The target is a type II toxin-antitoxin system RelE/ParE family toxin.

Target sequence: MAHRLIWSTRATADLQRIAQYIKRDSAATAEIVLTKVTGLVRRLQRFPLSGRIVPEWEQVAYREIIVYDYRIIYKVGLDTASIITIMHARRRFPKRPPRVRFPS

Starting nanobody binder, numbered sequentially: QVQLQESGGGLVQAGGSLRLSCVASGRDLGDDSSVWFRQAPGKERKFVAAIVLEIILYAESVKGRFTISRDNAKNTVHLQMNSLKPEDTAVYYCHSRDFSTRDPYWGKGTQVTVSS

Predicted starting complex, target first:
């Protein structure tokens, strides 16, 4: 059964910020990166456990997939995969899972 | 089998407008990336505009003049082209990728010719 994919408001904003950053040099490159990121995220609907458990946090519900230099952090629920945040791999990793909001 | 069909090209004077459409069949465009490329004779295919999720991207040369939009109910992507210039003359291609297989899909293209 496919999990329902949900993007938090923060993850959506992170993706937009990444796109804005890349497109300063090339909108075509930004499209390639966004297409790859979103394509990999969509696969979590069928394979929600395919990311590794986030090693910095003890809670096993938080997982990540890495694409280019970005960490895509998501939470696996009963029938959902919730995209929490997307961050550059070189950014200081937060000590706790961030609290995020989801669109209604 | 995914198929993409462009329409709406033609001959227009500089300063004019055209609206291109790309209708998909064989699968829903959904959240797949939808991209417009263009190719002038003897030149490489160049990026024009894209929608990825809610994020819209434009090549600098068309920013402010072109608007990309998607109508999921009709499985169609549009490119509204305003303030057209002779340098916009090209064959315009619709492109999409299946997020599961990553297979690329291209339309046959539609000619846009902008006269001085």

All structures and effects on binding described here are computed rather than measured, so they may be mistaken.

The first candidate, S100D and R102K together (S100->D/R102->K), is expected to help. In the binder's CDR3, S100 only grazes target R43, whereas D100 makes a backbone hydrogen bond to it and salt bridges with target R43 and R46. Binder R102 sits near two like charges, target K36 and R43, while K102 is close only to K36. Both substitutions plausibly suit this basic patch better, and the pair is carried forward as the incumbent.

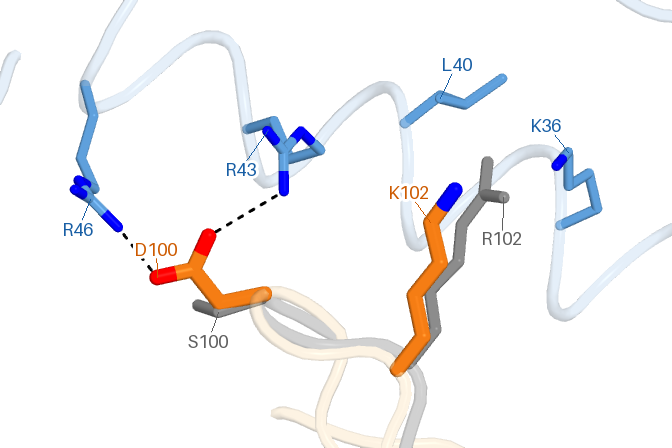
S100->D/R102->K beside target K36, R43 and R46, with old side chains in gray, new ones in orange and target residues in blue. These views use one predicted model apiece and draw its polar contacts as dashes; the description keeps to bonds found in a majority of the models.

D32->M/K102->Q brings a predicted gain. Neutral Q102 removes the positive charge beside target K36, packs against target T35 and K36, and hydrogen-bonds to the T35 backbone. Binder position 32, in CDR1, has no lasting contact either way, so Q102 is the likelier contributor, though it is not tested alone. Elsewhere, binder E60 gains a salt bridge with target K23, and binder R97 and F99 settle against target T35. Binder F47 loses its contact with target E31, L53 with target W7, and D100 its bridge with target R43. This becomes the incumbent, with D100 now paired with target R42.

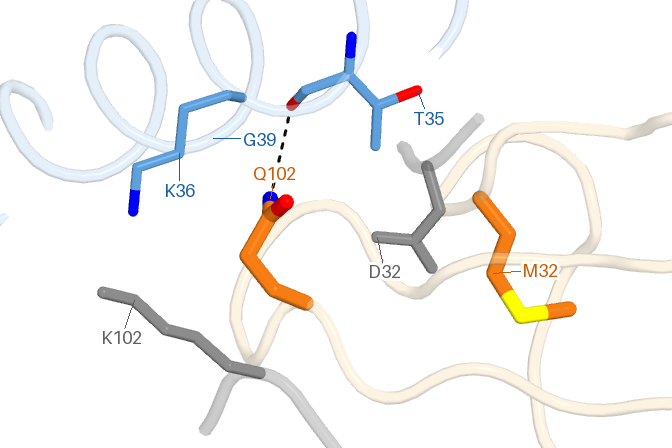
D32->M/K102->Q, shown with target T35, K36 and G39.

L57->R/D100->N is predicted to be very harmful. In CDR2, binder L57 lies against target K23 and A30, while the arginine rests on target A19 instead. N100 gives up the salt bridge with target R42 and merely brushes R43, and binder E60 loses its bridge to target K23. Adding positive charge and removing negative charge near basic target residues probably works against the design.

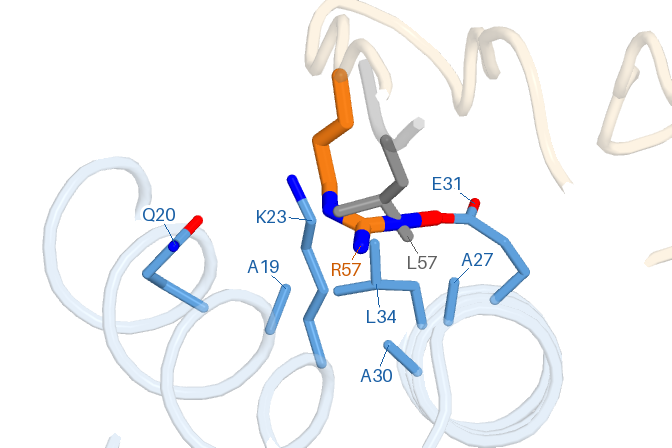
L57->R among target A19, K23, A27 and A30.

D28->S/G30->S is predicted to be harmless but no improvement, so the incumbent stays. In the binder's CDR1, position 28 has no stable contact and position 30 only skims target R42, before and after. The hydrogen bond from binder S33 to target T35 and the packing of binder L57 against target K23 drop out at no evident cost.

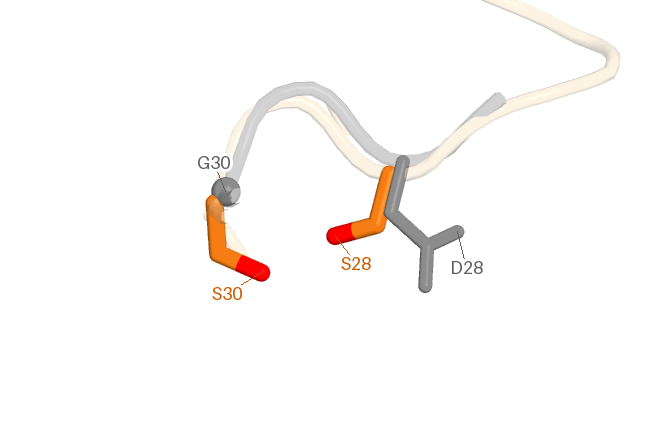
D28->S/G30->S, with no target residue near enough to be drawn.

A large predicted loss follows from L57->G/D100->P. The binder can no longer be placed reliably on the target, so its new contacts are unknown. Glycine removes the side chain that meets target K23 and A30, and proline removes the charge that pairs with target R42. Either could also disturb the backbone, glycine by loosening it and proline by restricting it.

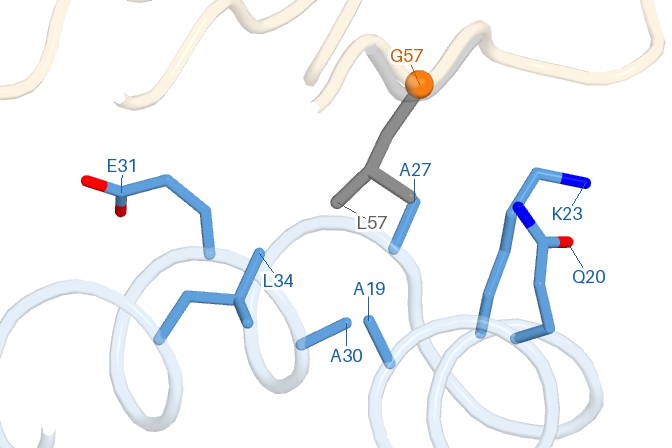
L57->G laid onto the earlier design's pose, near target K23, A27 and A30.

D100->S/Q102->G is expected to hurt. Neither of the smaller CDR3 residues keeps a lasting hold on the target. The salt bridge with target R42 goes, as do the hydrogen bond to target T35 and the packing against T35 and K36. Binder E60 also parts from target K23. The result suggests that the charge and reach of these CDR3 side chains matter.

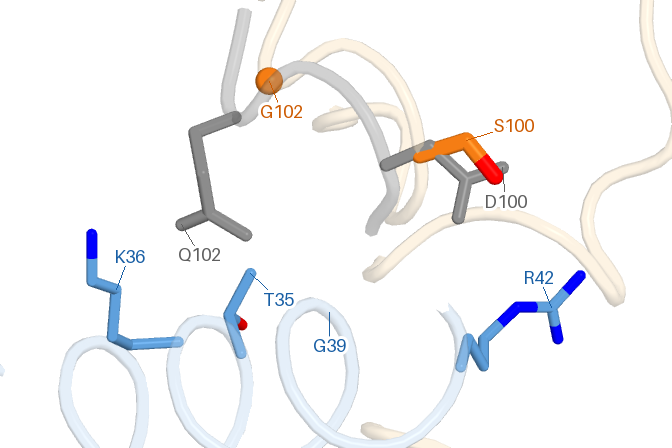
D100->S/Q102->G beside target T35, K36 and R42.

For I55->G/Y58->R/Q102->T, the predicted loss is large. Binder I55 in CDR2 covers a mostly nonpolar patch formed by target L15, Q16 and L34, which glycine cannot reach. The shorter T102 loses the glutamine's contacts with target T35 and K36. Binder position 58 stays at the margin, though it now brings a positive charge near target K23. Lost packing at two sites is a likely cause, but the three effects cannot be separated.

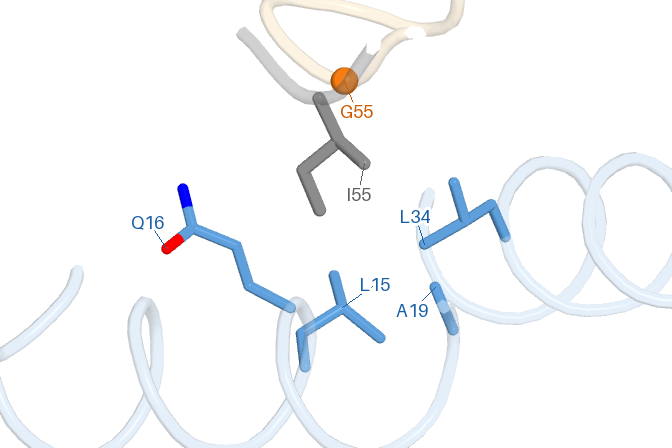
I55->G facing target L15, Q16, A19 and L34.

R97->E/F99->Y is expected to hurt badly, and it yields no dependable model of the complex. In the incumbent's CDR3, R97 leans on target T35, and F99 spans target T35, T38 and R42. A glutamate might be repelled by nearby target E31, and the tyrosine hydroxyl might not fit, but both explanations are conjecture.

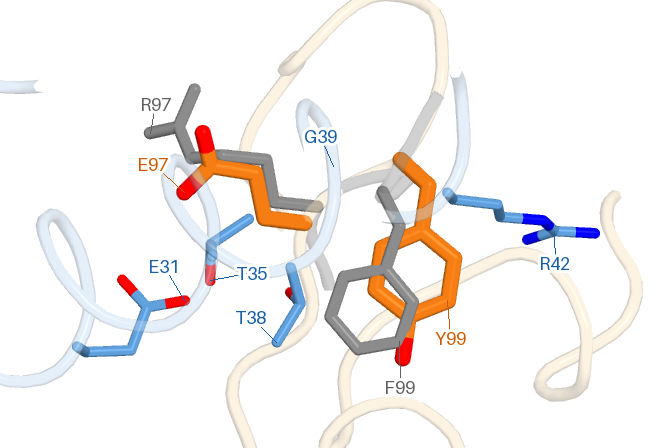
R97->E/F99->Y with target E31, T35, T38 and R42.

The candidate L53->Q/L57->K/D100->W is predicted to be very harmful. With no trustworthy placement of the binder, only the old contacts offer clues: L53 against target T38, L57 against target K23 and A30, and D100 paired with target R42. Two nonpolar contact residues turn polar, one with the same charge as target K23, and an acid gives way to a bulky ring. Any of these could contribute.

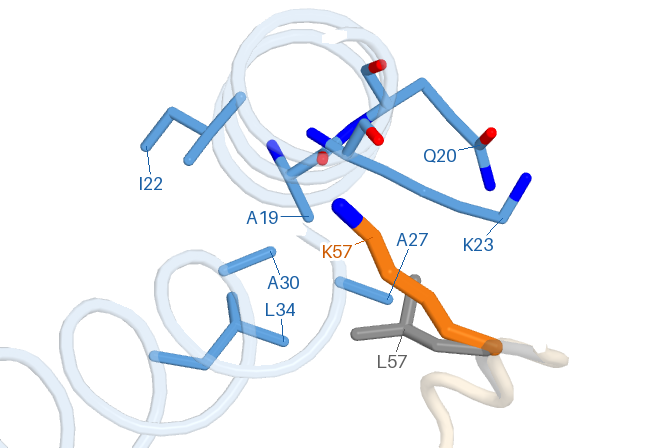
L57->K laid onto the earlier design's pose, near target A19, K23 and A30.

V52->L/L53->I/D100->S gives a large predicted loss. The CDR2 substitutions preserve their contacts, with L52 on target L34 and I53 on target T38 and now R42 as well. S100, however, loses the salt bridge to target R42, and binder L57 and E60 both let go of target K23. New contacts from binder E54 to target W7 and from binder R97 to target E31 do not compensate. The lost bridges may matter, although the contacts do not fully explain the size of the drop.

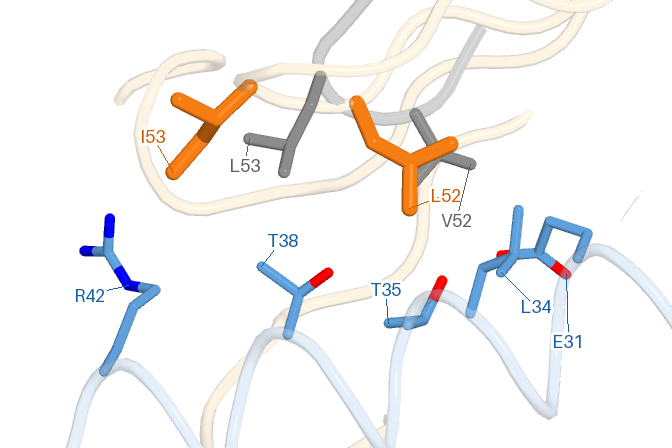
V52->L/L53->I against target L34, T38 and R42.

D31->E/Q102->L is predicted to be harmful. In CDR1, the longer acid keeps the salt bridge with target R42. Leucine at binder position 102 cannot form the glutamine's hydrogen bond to the backbone of target T35, and it only grazes T35 and K36. That seems the more probable cause, alongside loss of the bridge between binder E60 and target K23.

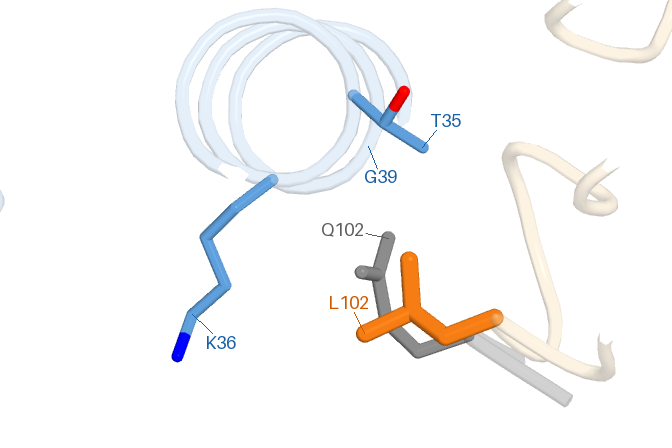
Q102->L next to target T35, K36 and G39.

With V52->T/Y58->M, the prediction is essentially unchanged and the incumbent is kept. Threonine is shaped much like valine and still rests against target L34. Binder M58 makes a backbone hydrogen bond to target K23, which the tyrosine hardly reaches. The aromatic ring therefore appears dispensable at this CDR2 position.

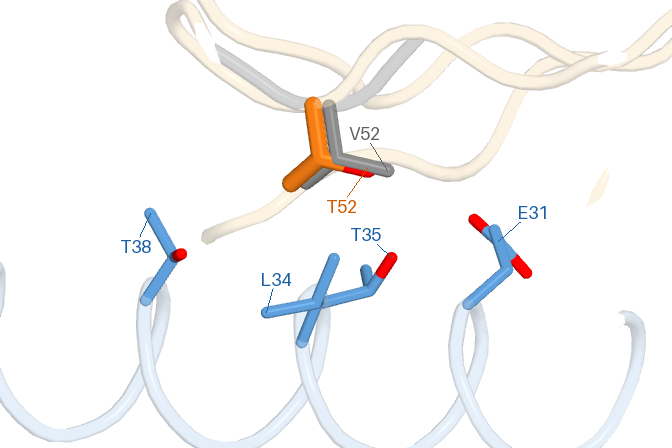
V52->T near target E31, L34, T35 and T38.

I56->V/L57->P is expected to hurt. Binder position 56 loses a faint contact with target Q20, and P57 meets target A27 in place of K23 and A30. Binder V52 and I55 pick up packing on target E31 and A19 respectively. However, target T35 loses its hydrogen bond from binder S33 and its packing with Q102, and target K23 loses its bridge to binder E60. Proline may distort CDR2 enough to shift the wider interface.

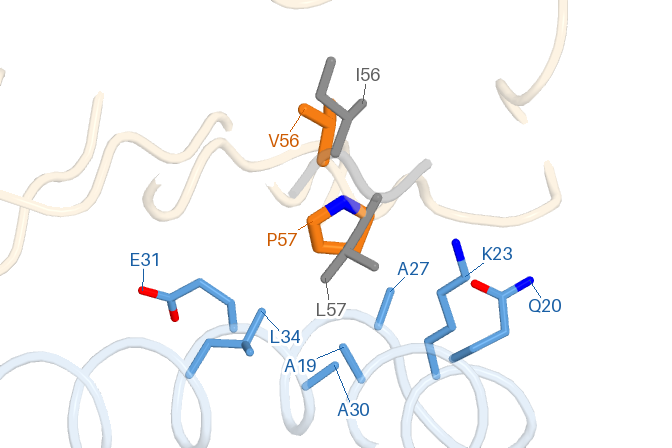
I56->V/L57->P with target Q20, K23, A27 and A30.

D28->S/L29->V/V35->T is predicted to be helpful. Binder positions 28 and 29 have no persistent target contact before or after. Binder V35 presses a nonpolar side chain against target E31, whereas T35 touches it only lightly, and binder R97 gains a salt bridge with that glutamate. A more polar neighbour may favor this pairing, but no candidate isolates T35. All three CDR1 substitutions enter the incumbent.

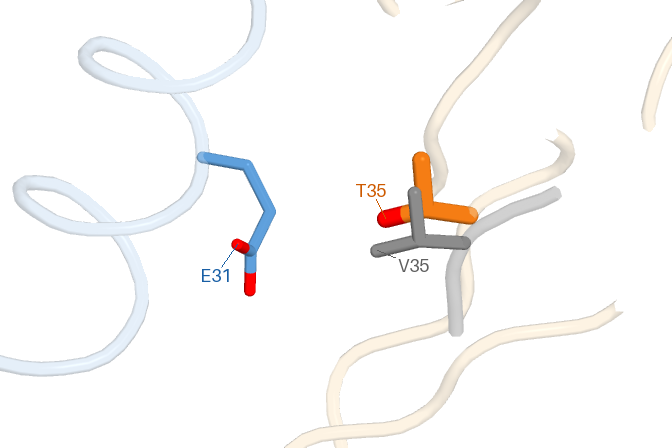
V35->T beside target E31.

S33->L/V52->L comes out as a predicted loss. Binder S33 in CDR1 hydrogen-bonds to target E31 and T35, and leucine keeps the packing there but neither bond. Binder L52 extends from target L34 to T35 and T38, and binder F47, I56 and L57 add contacts. Meanwhile, the E60 bridge to target K23 and the Q102 packing on target K36 disappear. Extra nonpolar contact seems a poor exchange for the polar interactions.

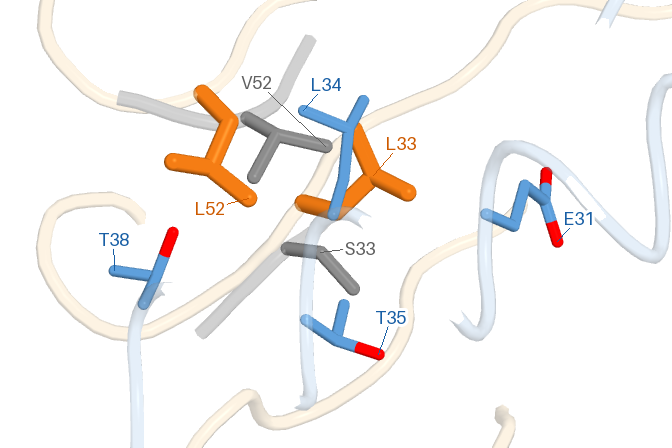
S33->L/V52->L against target E31, L34, T35 and T38.

Neither gain nor loss is predicted for D31->E/L53->E/I55->K, and it is not carried forward. Binder E31 retains the salt bridge with target R42. Binder E53 adds another to the same arginine, keeping target T38 but leaving W7. Binder K55 holds on to target Q16 but loses L15 and L34. The added charge pair may offset the lost hydrophobic packing.

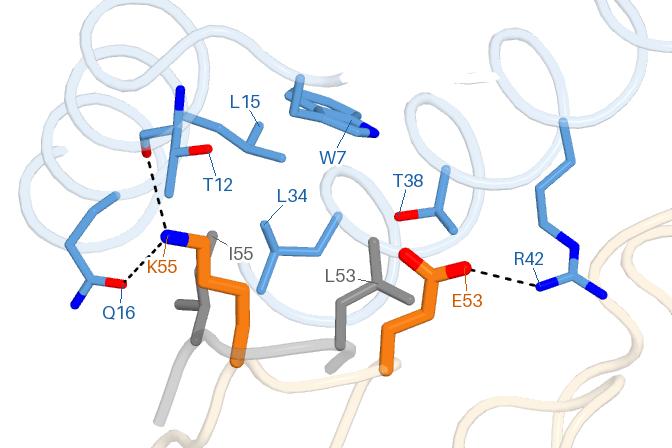
L53->E/I55->K among target W7, L15, Q16, L34, T38 and R42.

D31->N/S33->F is expected to hurt severely. Binder N31 reduces the salt bridge with target R42 to a hydrogen bond. Binder F33 lies against target E31 and L34 without the serine's hydrogen bonds, and its ring may crowd out binder V52 and I55, both of which lose target L34. The E60 bridge to target K23 also goes, and new contacts from binder F47, I56 and L57 do not make up the difference.

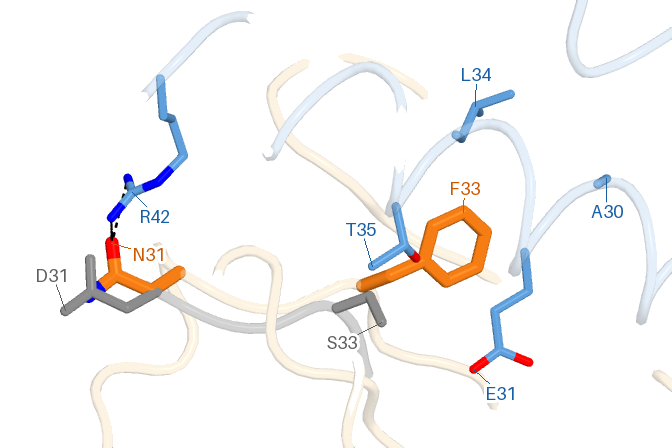
D31->N/S33->F with target E31, L34, T35 and R42.

R27->L/L57->A is predicted to be harmful. In CDR1, L27 removes a like charge near target R42 but makes no lasting contact of its own. Binder A57 scarcely reaches target K23, which also loses its backbone hydrogen bond with binder Y58 and its salt bridge with E60. The weaker hold on this lysine probably outweighs any relief of repulsion.

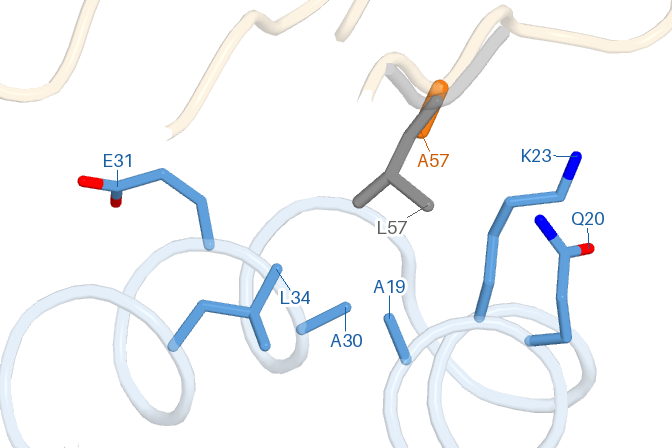
L57->A near target A19, K23 and A30.

The best design overall is the incumbent carrying D28->S/L29->V/D32->M/V35->T/S100->D/R102->Q. It is a large predicted gain over the start, and its interface is modelled with confidence.

Final sequence: QVQLQESGGGLVQAGGSLRLSCVASGRSVGDMSSTWFRQAPGKERKFVAAIVLEIILYAESVKGRFTISRDNAKNTVHLQMNSLKPEDTAVYYCHSRDFDTQDPYWGKGTQVTVSS

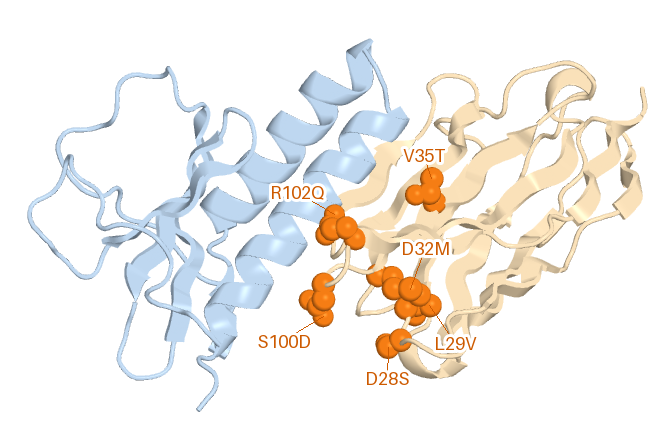
The whole final complex, with the target in pale blue, the binder in pale orange and side chains that differ from the start as orange spheres.

The predictions favor a binder that meets the target's basic residues with acids: D31 and D100 at target R42, and framework E60 at target K23. Every candidate that replaces D100 fares worse, although each has other substitutions too. Around target E31, T35 and K36, they favor polar partners: a small hydrogen-bonding S33, a positive R97 to pair with the glutamate, and a neutral Q102 long enough to reach the T35 backbone.

Nonpolar side chains supply much of the remaining modelled interface, with binder V52 on target L34, L53 on target W7 and T38, I55 on target L15, Q16 and L34, L57 on target K23, and F99 on target T35, T38 and R42. There is some latitude, since binder T52 with M58 is tolerated, as is the combination of E31, E53 and K55. Judging from candidates with several substitutions each, the predictions argue against bulk at binder position 33, removing the acid at 31 or 100, glycine at 55, replacing Q102 with a short or nonpolar residue, and exchanging L57 for a small residue, a basic one or proline.